Side-chain changes in a minibinder against a TetR family protein

The target was a TetR family transcriptional regulator C-terminal domain-containing protein from Mucispirillum, possibly one domain of it: MTDKIKLKTPEILKDAFWQLYSEKDINKIRIVEITDLAGYNRGVFYSYYKNIYEMFDAIEREIMLEIKEISHLIQSFIMDETYNQDKLAVIINNYKKNEKYLKVLFTKSDNPRFMMRIKKMLKDNLVKEAKKAGSTKENIEYYIEYYVSGMLNLLIYWFVNGSKLAVDEFSKLVIELTGLQSTQILKHIYGKA

The starting design was a 63-residue minibinder: NDEIIEEVVAEELEKVGEALEAKKPELSPGGYAIFLVIVLITLLAVLFRKVPRRIKKKEAEDS

Computed backbone of the complex, before any changes:
């Protein structure tokens, strides 16, 4: 049995927002609904945010930074030749804190801008890493766009269609269909001429 | 070459898969699917580092 973590007031407001946002579009969420769920009055909300859209912008920036950090931690874990289980446990525990927010963001159709931002962040890192590794591949951004978009769109498709595949089978399919197992993108980048 | 690239990818995919299998049970299926996609995209970035190192090592051995 795990102990409950005490939440600060902004986190309680954020959790209330996420419950409402998972159920309806942001333009139908009212501040009074957030504060009623959180157990505060509207004055507490206004001490942190001017309005719901400012709150959402702040939340999105926080999530973007957290995804960036999780990606960095995963990269460090994979570069560790021992594949240290203690480091992986830390990464998974950090991810668990954000899991519910990410699931909402990946399934909400009313915020395509956030998905575009996530995709851009992941692609920009891959372009940077390929160039640091010595790639001179012309138009590499198009190859990375193809493979990253394929992986993310297969994930969204899996969610939208009821997640019928077991997650292990879904993972194998992502590897196969996006060509990671066939190494097509890597062969193009390092198959010089 | 293609054989070196395939060897490195297979090795790293196997190591990542074994590590994730040991930690799998504490995430919801949807949460784990998102985590796996992030891991796969990040693995691609790591492979951009490891493949050139392996090619240079083999070229030095063949000289």
């Amino acid at each position: 049995m795990t102990d409950k973590i005490k939440l600060k007031t902004p986190e309680i407001l954020k959790d209330a927002f996420w419950q409402l946002y998972s159920e309806k579009d942001i333009n139908k969420i009212r501040i009074v609904e957030i504060t009623d769920l959180a157990g505060y009055n509207r004055g507490v909300f206004y001490s942190y945010y001017k309005n719901i859209y400012e709150m959402f912008d702040a939340i999105e920036r926080e999530i973007m930074l957290e995804i960036k950090e999780i990606s960095h931690l995963i990269q460090s874990f994979i570069m560790d030749e021992t594949y240290n289980q203690d480091k992986l446990a830390v990464i998974i525990n950090n991810y668990k804190k954000n899991e519910k927010y990410l699931k909402v963001l990946f399934t909400k159709s009313d915020n395509p801008r956030f998905m575009m931002r996530i995709k851009k962040m992941l692609k920009d890192n891959l372009v940077k890493e390929a160039k640091k590794a010595g790639s001179t591949k012309e138009n590499i951004e198009y190859y990375i766009e193809y493979y990253v978009s394929g992986m993310l769109n297969l994930l969204i498709y899996w969610f939208v269609n009821g997640s019928k595949l077991a997650v292990d089978e879904f993972s194998k399919l992502v590897i196969e269909l996006t060509g990671l197992q066939s190494t097509q993108i890597l062969k193009h980048i390092y198959g010089k001429a | 070459n293609d054989e070196i690239i395939e060897e490195v990818v297979a090795e790293e995919l196997e190591k990542v898969g074994e590590a994730l299998e040991a930690k799998k049970p504490e995430l919801s299926p949807g949460g784990y699917a998102i985590f796996l996609v992030i891991v796969l995209i990040t693995l691609l970035a790591v492979l951009f580092r490891k493949v050139p190192r392996r090619i240079k090592k083999k070229e030095a051995e063949d000289s």

The site was a largely hydrophobic surface formed by several target helices. The binder's second helix ran along it, from target W158 and F159 to E129 and Y190, while its first helix passed target K187, Y83 and L88. Every structure and outcome here was computed, and none was measured. Each design was made from, and compared with, the best one so far, called the template.

The first change was R49Q. Binder R49 lay against target M79 and formed a salt bridge with E129, although it also sat near the positive K132. In the model, the change appeared to impair binding severely. No reliable pose emerged. Glutamine is uncharged, so the salt bridge probably mattered more than any relief from repulsion.

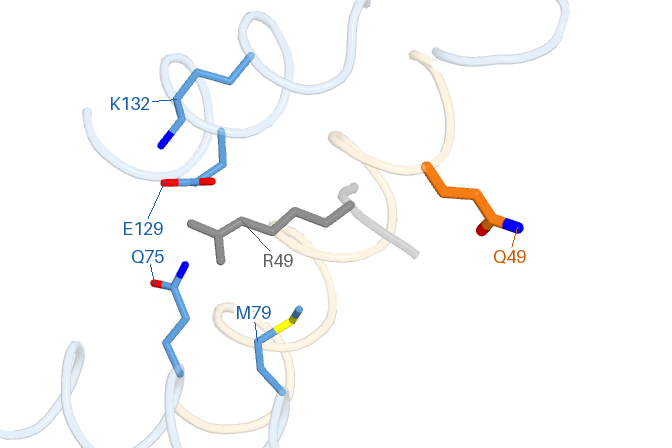
R49Q overlaid on the template's pose near target M79, E129 and K132, with the old side chain gray, the new one orange and target residues blue. Dashes in these pictures mark polar contacts in a single prediction; some don't hold up in repeat predictions, and the text doesn't count them.

The next design combined E26L and L44F. Binder E26 only grazed target K96, while L44 nestled against L126, L180 and I185. The pair was predicted to be far worse than the template. The complex could not be modeled with confidence. A phenyl ring may have crowded the leucine's space, but the loss of an acid beside K96 could also have contributed.

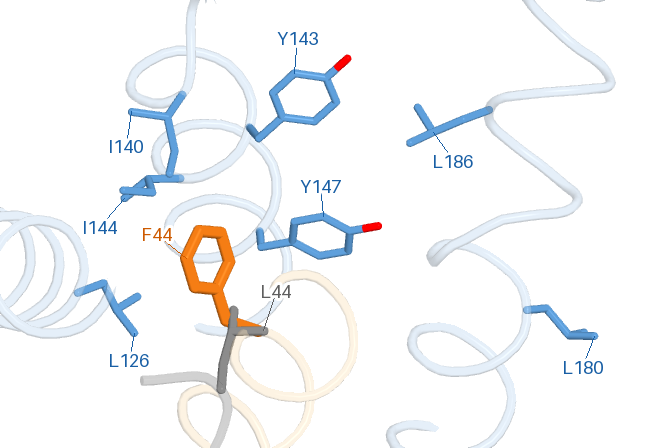
L44F among target L126, Y147, L180 and L186.

F35L replaced a ring in the binder's second helix that rested among target I74, I91, I92 and Y95. The computed verdict was strongly destabilizing for binding. The pose shifted, L35 touched only I70, and binder E12, K15 and V16 all lost target Y83. The broad ring probably helped seat the whole binder in a way that leucine could not.

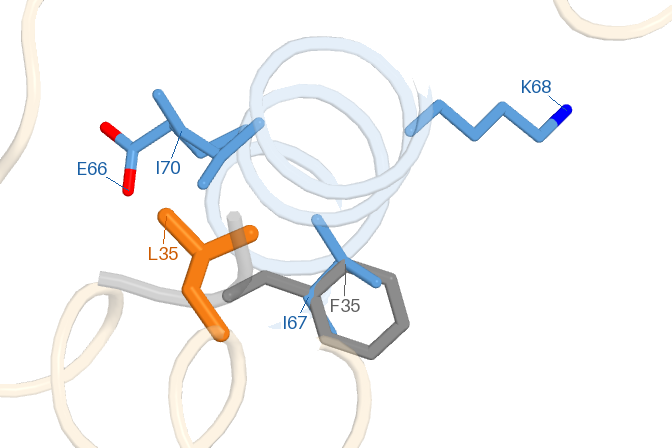
F35L near target I67 and I70, with the old binder overlaid on the new pose.

K23R changed a first-helix lysine that lay across target L88, A89 and I92. As modeled, it appeared to enhance binding, and this design became the template. Arginine kept the same partners. Elsewhere, binder F35 gained target L88, while L40 lost L180 and F48 lost its packing against Y190. These contacts did not clearly explain the gain.

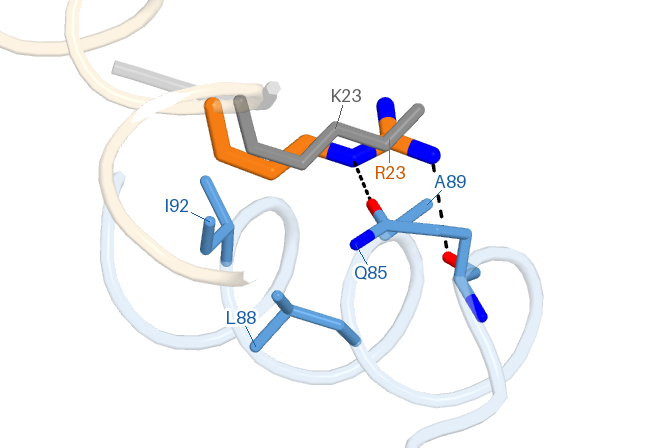
K23R beside target L88, A89 and I92.

L47A shortened a second-helix leucine that leaned on target L186. The prediction was worse than for the template. Alanine still reached L186, but a lone methyl group presumably buried less of that hydrophobic side chain.

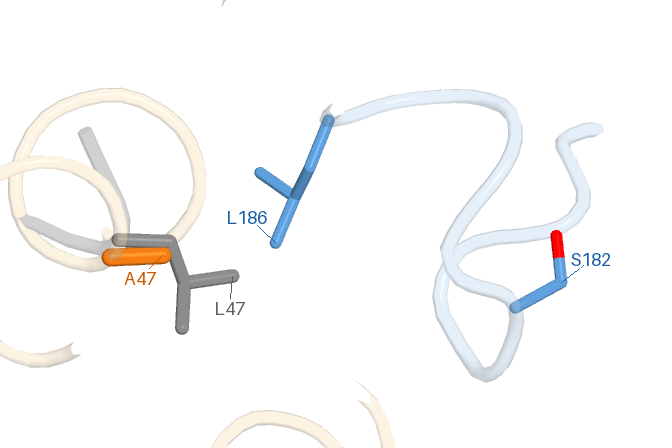
L47A beside target S182 and L186.

L20I and Y32K came together. Binder L20 touched target L88, and Y32 brushed V167 and S171. The predicted effect on binding was strongly destabilizing, and no dependable pose was found. Isoleucine branches close to the helix backbone, and lysine put a charge near a hydrophobic patch, so either change could have been responsible.

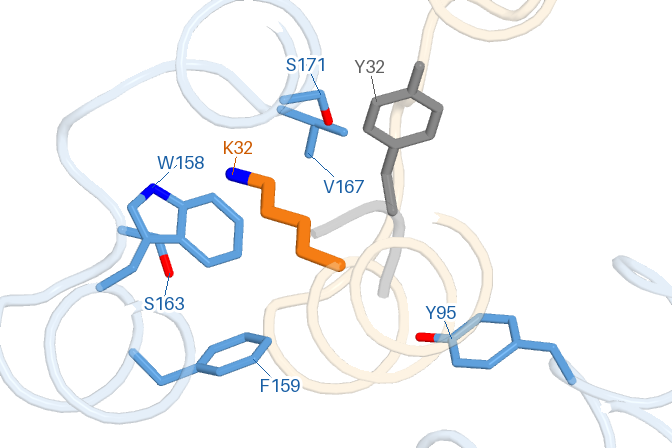
Y32K near target W158, V167 and S171.

A33L enlarged an alanine, early in the second helix, that sat against the rings of target W158 and F170. Modeling suggested that it greatly impaired binding. The binder could not be placed with confidence, probably because the rings left room for little more than a methyl group.

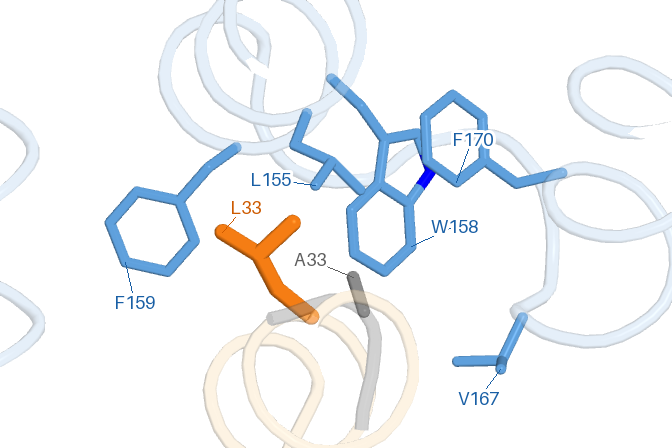
A33L among target L155, W158 and F170.

The next design carried G31T and A45N. The backbone of binder G31 hydrogen-bonded to target Y95, and A45 touched E129. Relative to the template, the computed result was far worse. T31 pressed against Y95 and E99 without that hydrogen bond, while N45 stayed on E129. The pose shifted, and binder E6 lost its salt bridge with target K187. A side chain in place of glycine may have pushed the helix aside, though the two changes were not separated.

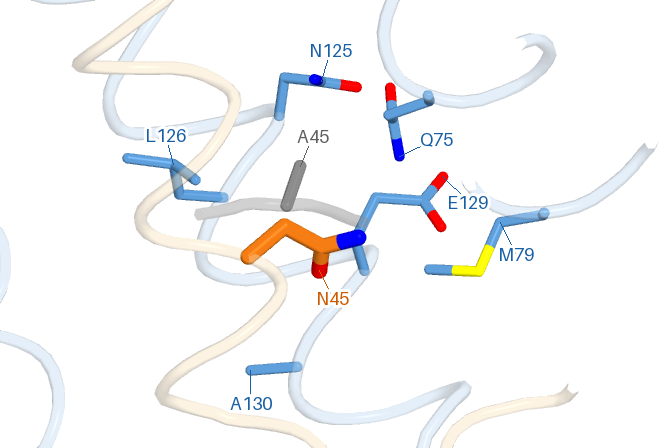
A45N near target Q75, L126 and E129.

R23E reversed the charge of the binder residue spanning target L88, A89 and I92. It was predicted to destabilize binding severely, and it yielded no trustworthy pose. Lysine and arginine can both lay a long carbon stem over such a surface, whereas glutamate probably brought its charge too close to it.

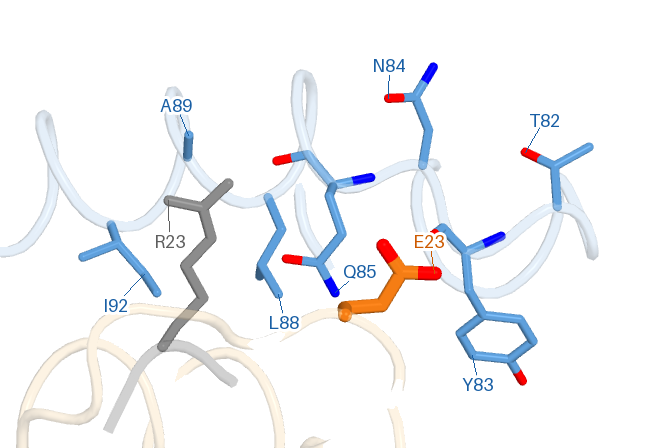
R23E overlaid on the template's pose near target L88, A89 and I92.

V16Y altered a first-helix valine tucked against target I78 and Y83. In the model, it appeared to weaken binding greatly. Tyrosine kept Y83 but traded I78 for F77, and binder I5 and E6 lost packing against target K187. The ring may have been too large to let the helix lie as before.

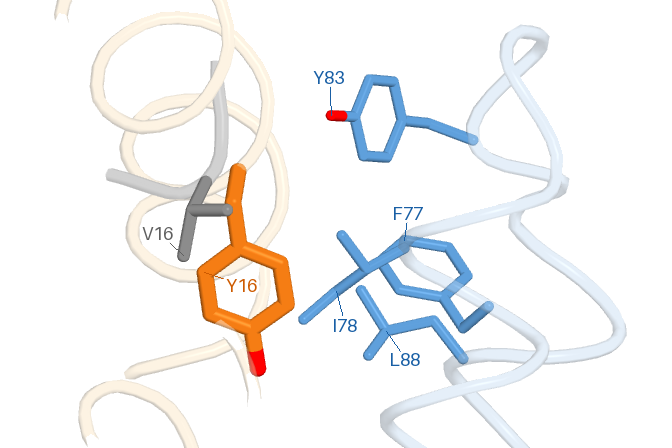
V16Y among target F77, I78 and Y83.

E12M was paired with P29L. Binder E12 hydrogen-bonded to target Y83, and P29, at the start of the second helix, touched V167. The pair was predicted to fare worse than the template. M12 met I78 instead of Y83, and L29 added W158. Binder D2 gained a salt bridge with target K187, but packing around that lysine thinned. The new contacts perhaps failed to repay the lost hydrogen bond or the proline's rigidity.

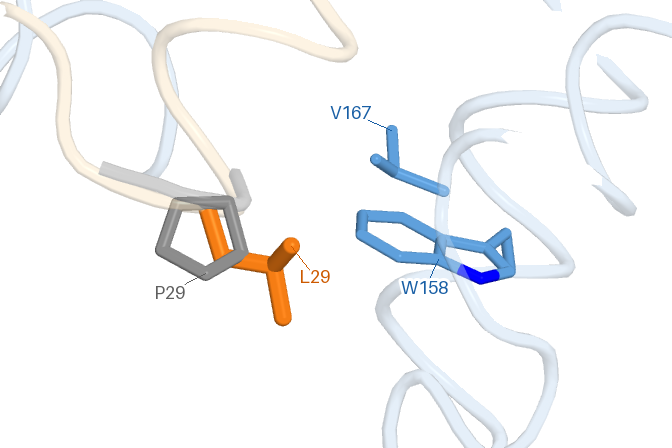
P29L beside target W158 and V167.

A45Q lengthened the binder alanine next to target E129. The computed verdict was neutral for binding, and the template stayed. Glutamine hydrogen-bonded to target Q75 and touched L126 as well as E129, but binder I41 lost V148 and R49 lost M79. The position seemed to have room for a longer polar side chain, with gains and losses roughly canceling.

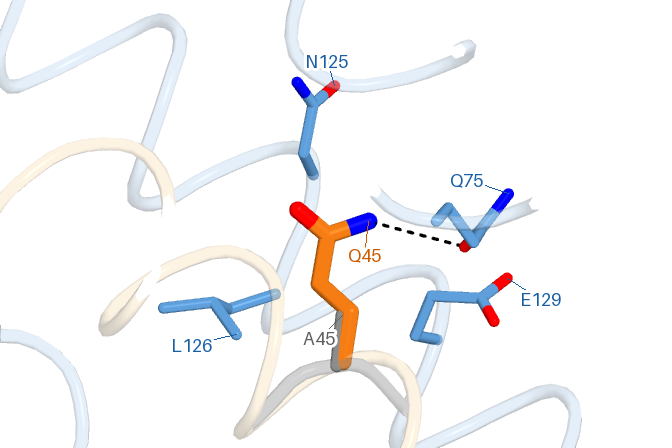
A45Q among target Q75, L126 and E129.

L44I and L47V were made together. In this template, binder L44 contacted target L126, Y147, S182 and L186, and L47 also touched L186. The modeled pair appeared to impair binding severely, leaving no credible pose. Both replacements branch next to the backbone, which suits a helix less well, and valine also shortened the reach toward L186. Neither could be singled out.

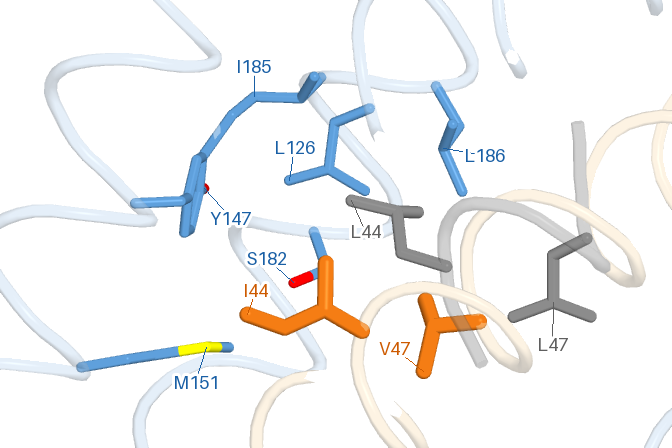
L44I and L47V near target L126, Y147, S182 and L186.

K15F replaced a first-helix lysine that lay along target Y83. Its prediction was far worse than the template's. The ring touched both F77 and Y83, but binder V16 lost Y83, and I5 and E6 exchanged some packing on target K187 for new contacts between the helix and Q181, T183 and L186. The ring may have nudged the helix out of its preferred fit.

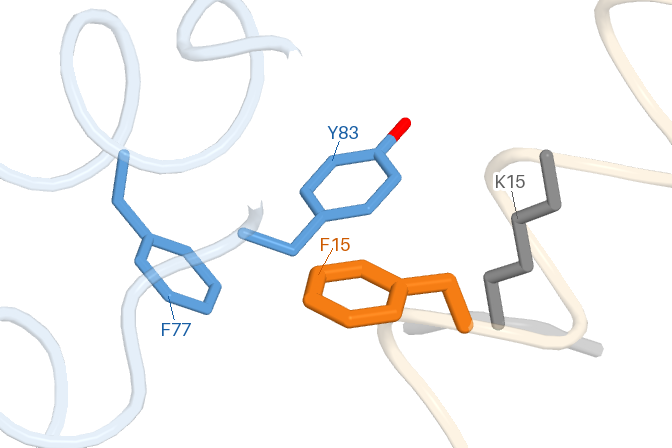
K15F beside target F77 and Y83.

A33P changed the binder alanine facing target W158 and F170. The predicted verdict was strongly destabilizing for binding, with no convincing pose. Proline is bulkier than alanine and lacks the backbone NH that a helix uses, so it may have both crowded the rings and distorted the helix.

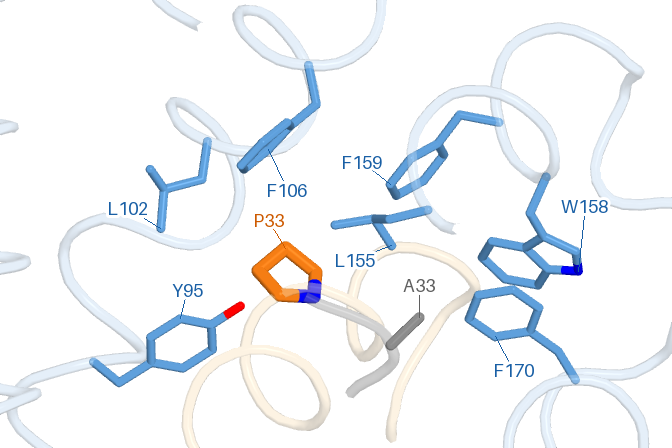
A33P overlaid on the template's pose near target W158 and F170.

L40S was combined with P52K. Binder L40 touched target M151, V174, I175 and T178, and its backbone hydrogen-bonded to Y147. P52 rested on Y190. In the model, the pair appeared to enhance binding, and this design became the template. S40 kept the bond to Y147 and added one to T178, while binder L36 and V37 took up contact with V174. K52 retained Y190, touched A133 and hydrogen-bonded to its backbone. The smaller serine may have let the helix settle closer, and lysine may have secured its far end, but neither was tested alone.

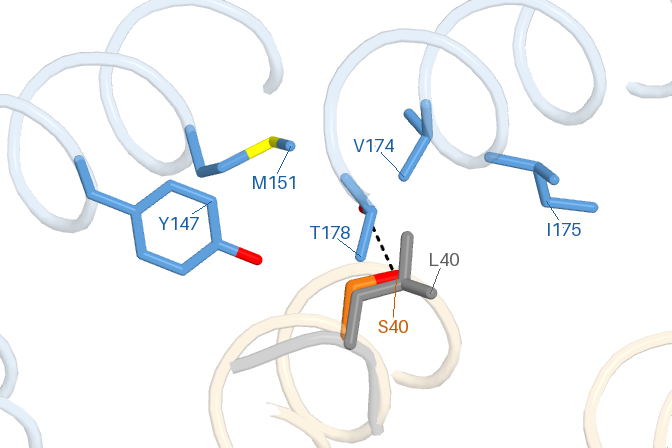
L40S among target Y147, M151, V174 and T178.

R23K restored the original lysine where binder R23 lay across target L88, A89 and I92. It was predicted to be about equivalent to the template, which kept its arginine. Lysine touched the same residues. Arginine's earlier advantage therefore seemed to depend on the rest of the design, and either long, positive side chain could serve here.

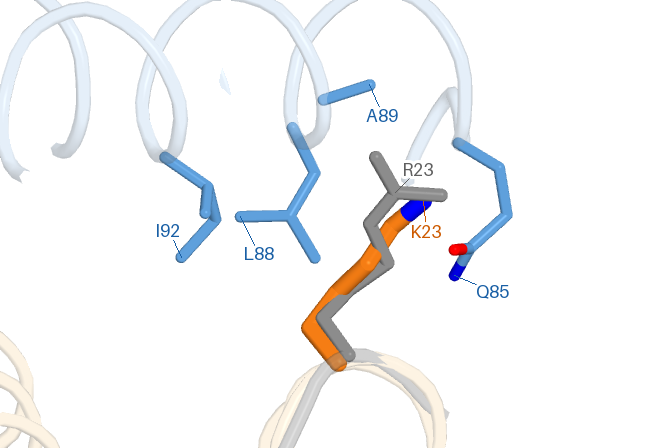
R23K beside target L88, A89 and I92.

The best design overall carried K23R, L40S and P52K. It had a confidently modeled interface and was predicted to bind far better than the start: NDEIIEEVVAEELEKVGEALEARKPELSPGGYAIFLVIVSITLLAVLFRKVKRRIKKKEAEDS

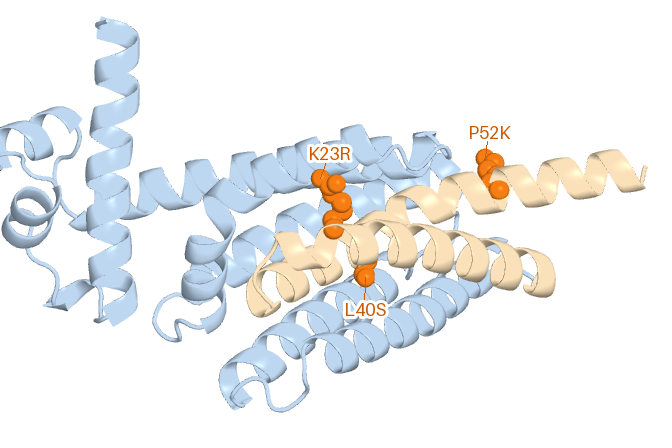
The final complex, with the target pale blue, the binder pale orange and side chains that differ from the start as orange spheres.

For this target, the predictions favored a closely fitted hydrophobic helix with polar contacts at its edges. On the binder, they favored an aromatic ring at 35 against target I74, I91, I92 and Y95, alanine at 33 against W158 and F170, leucine at 47 on L186, and arginine at 49 opposite E129. Leucine at 44 and glycine at 31 looked worth keeping, although both were changed only in pairs. Binder I34, I41 and F48 also made broad contacts but were never varied. Serine at 40, bonding to target T178, was favored together with lysine at 52, bonding to the backbone of A133, and position 45 accepted alanine or glutamine.

Along the binder's first helix, the predictions favored arginine or lysine at 23 over target L88, A89 and I92, with lysine at 15 and compact valine at 16 beside Y83. They argued against aromatic rings at 15 or 16, an acid at 23, leucine or proline at 33, smaller side chains at 35 or 47, and removing the charge at 49.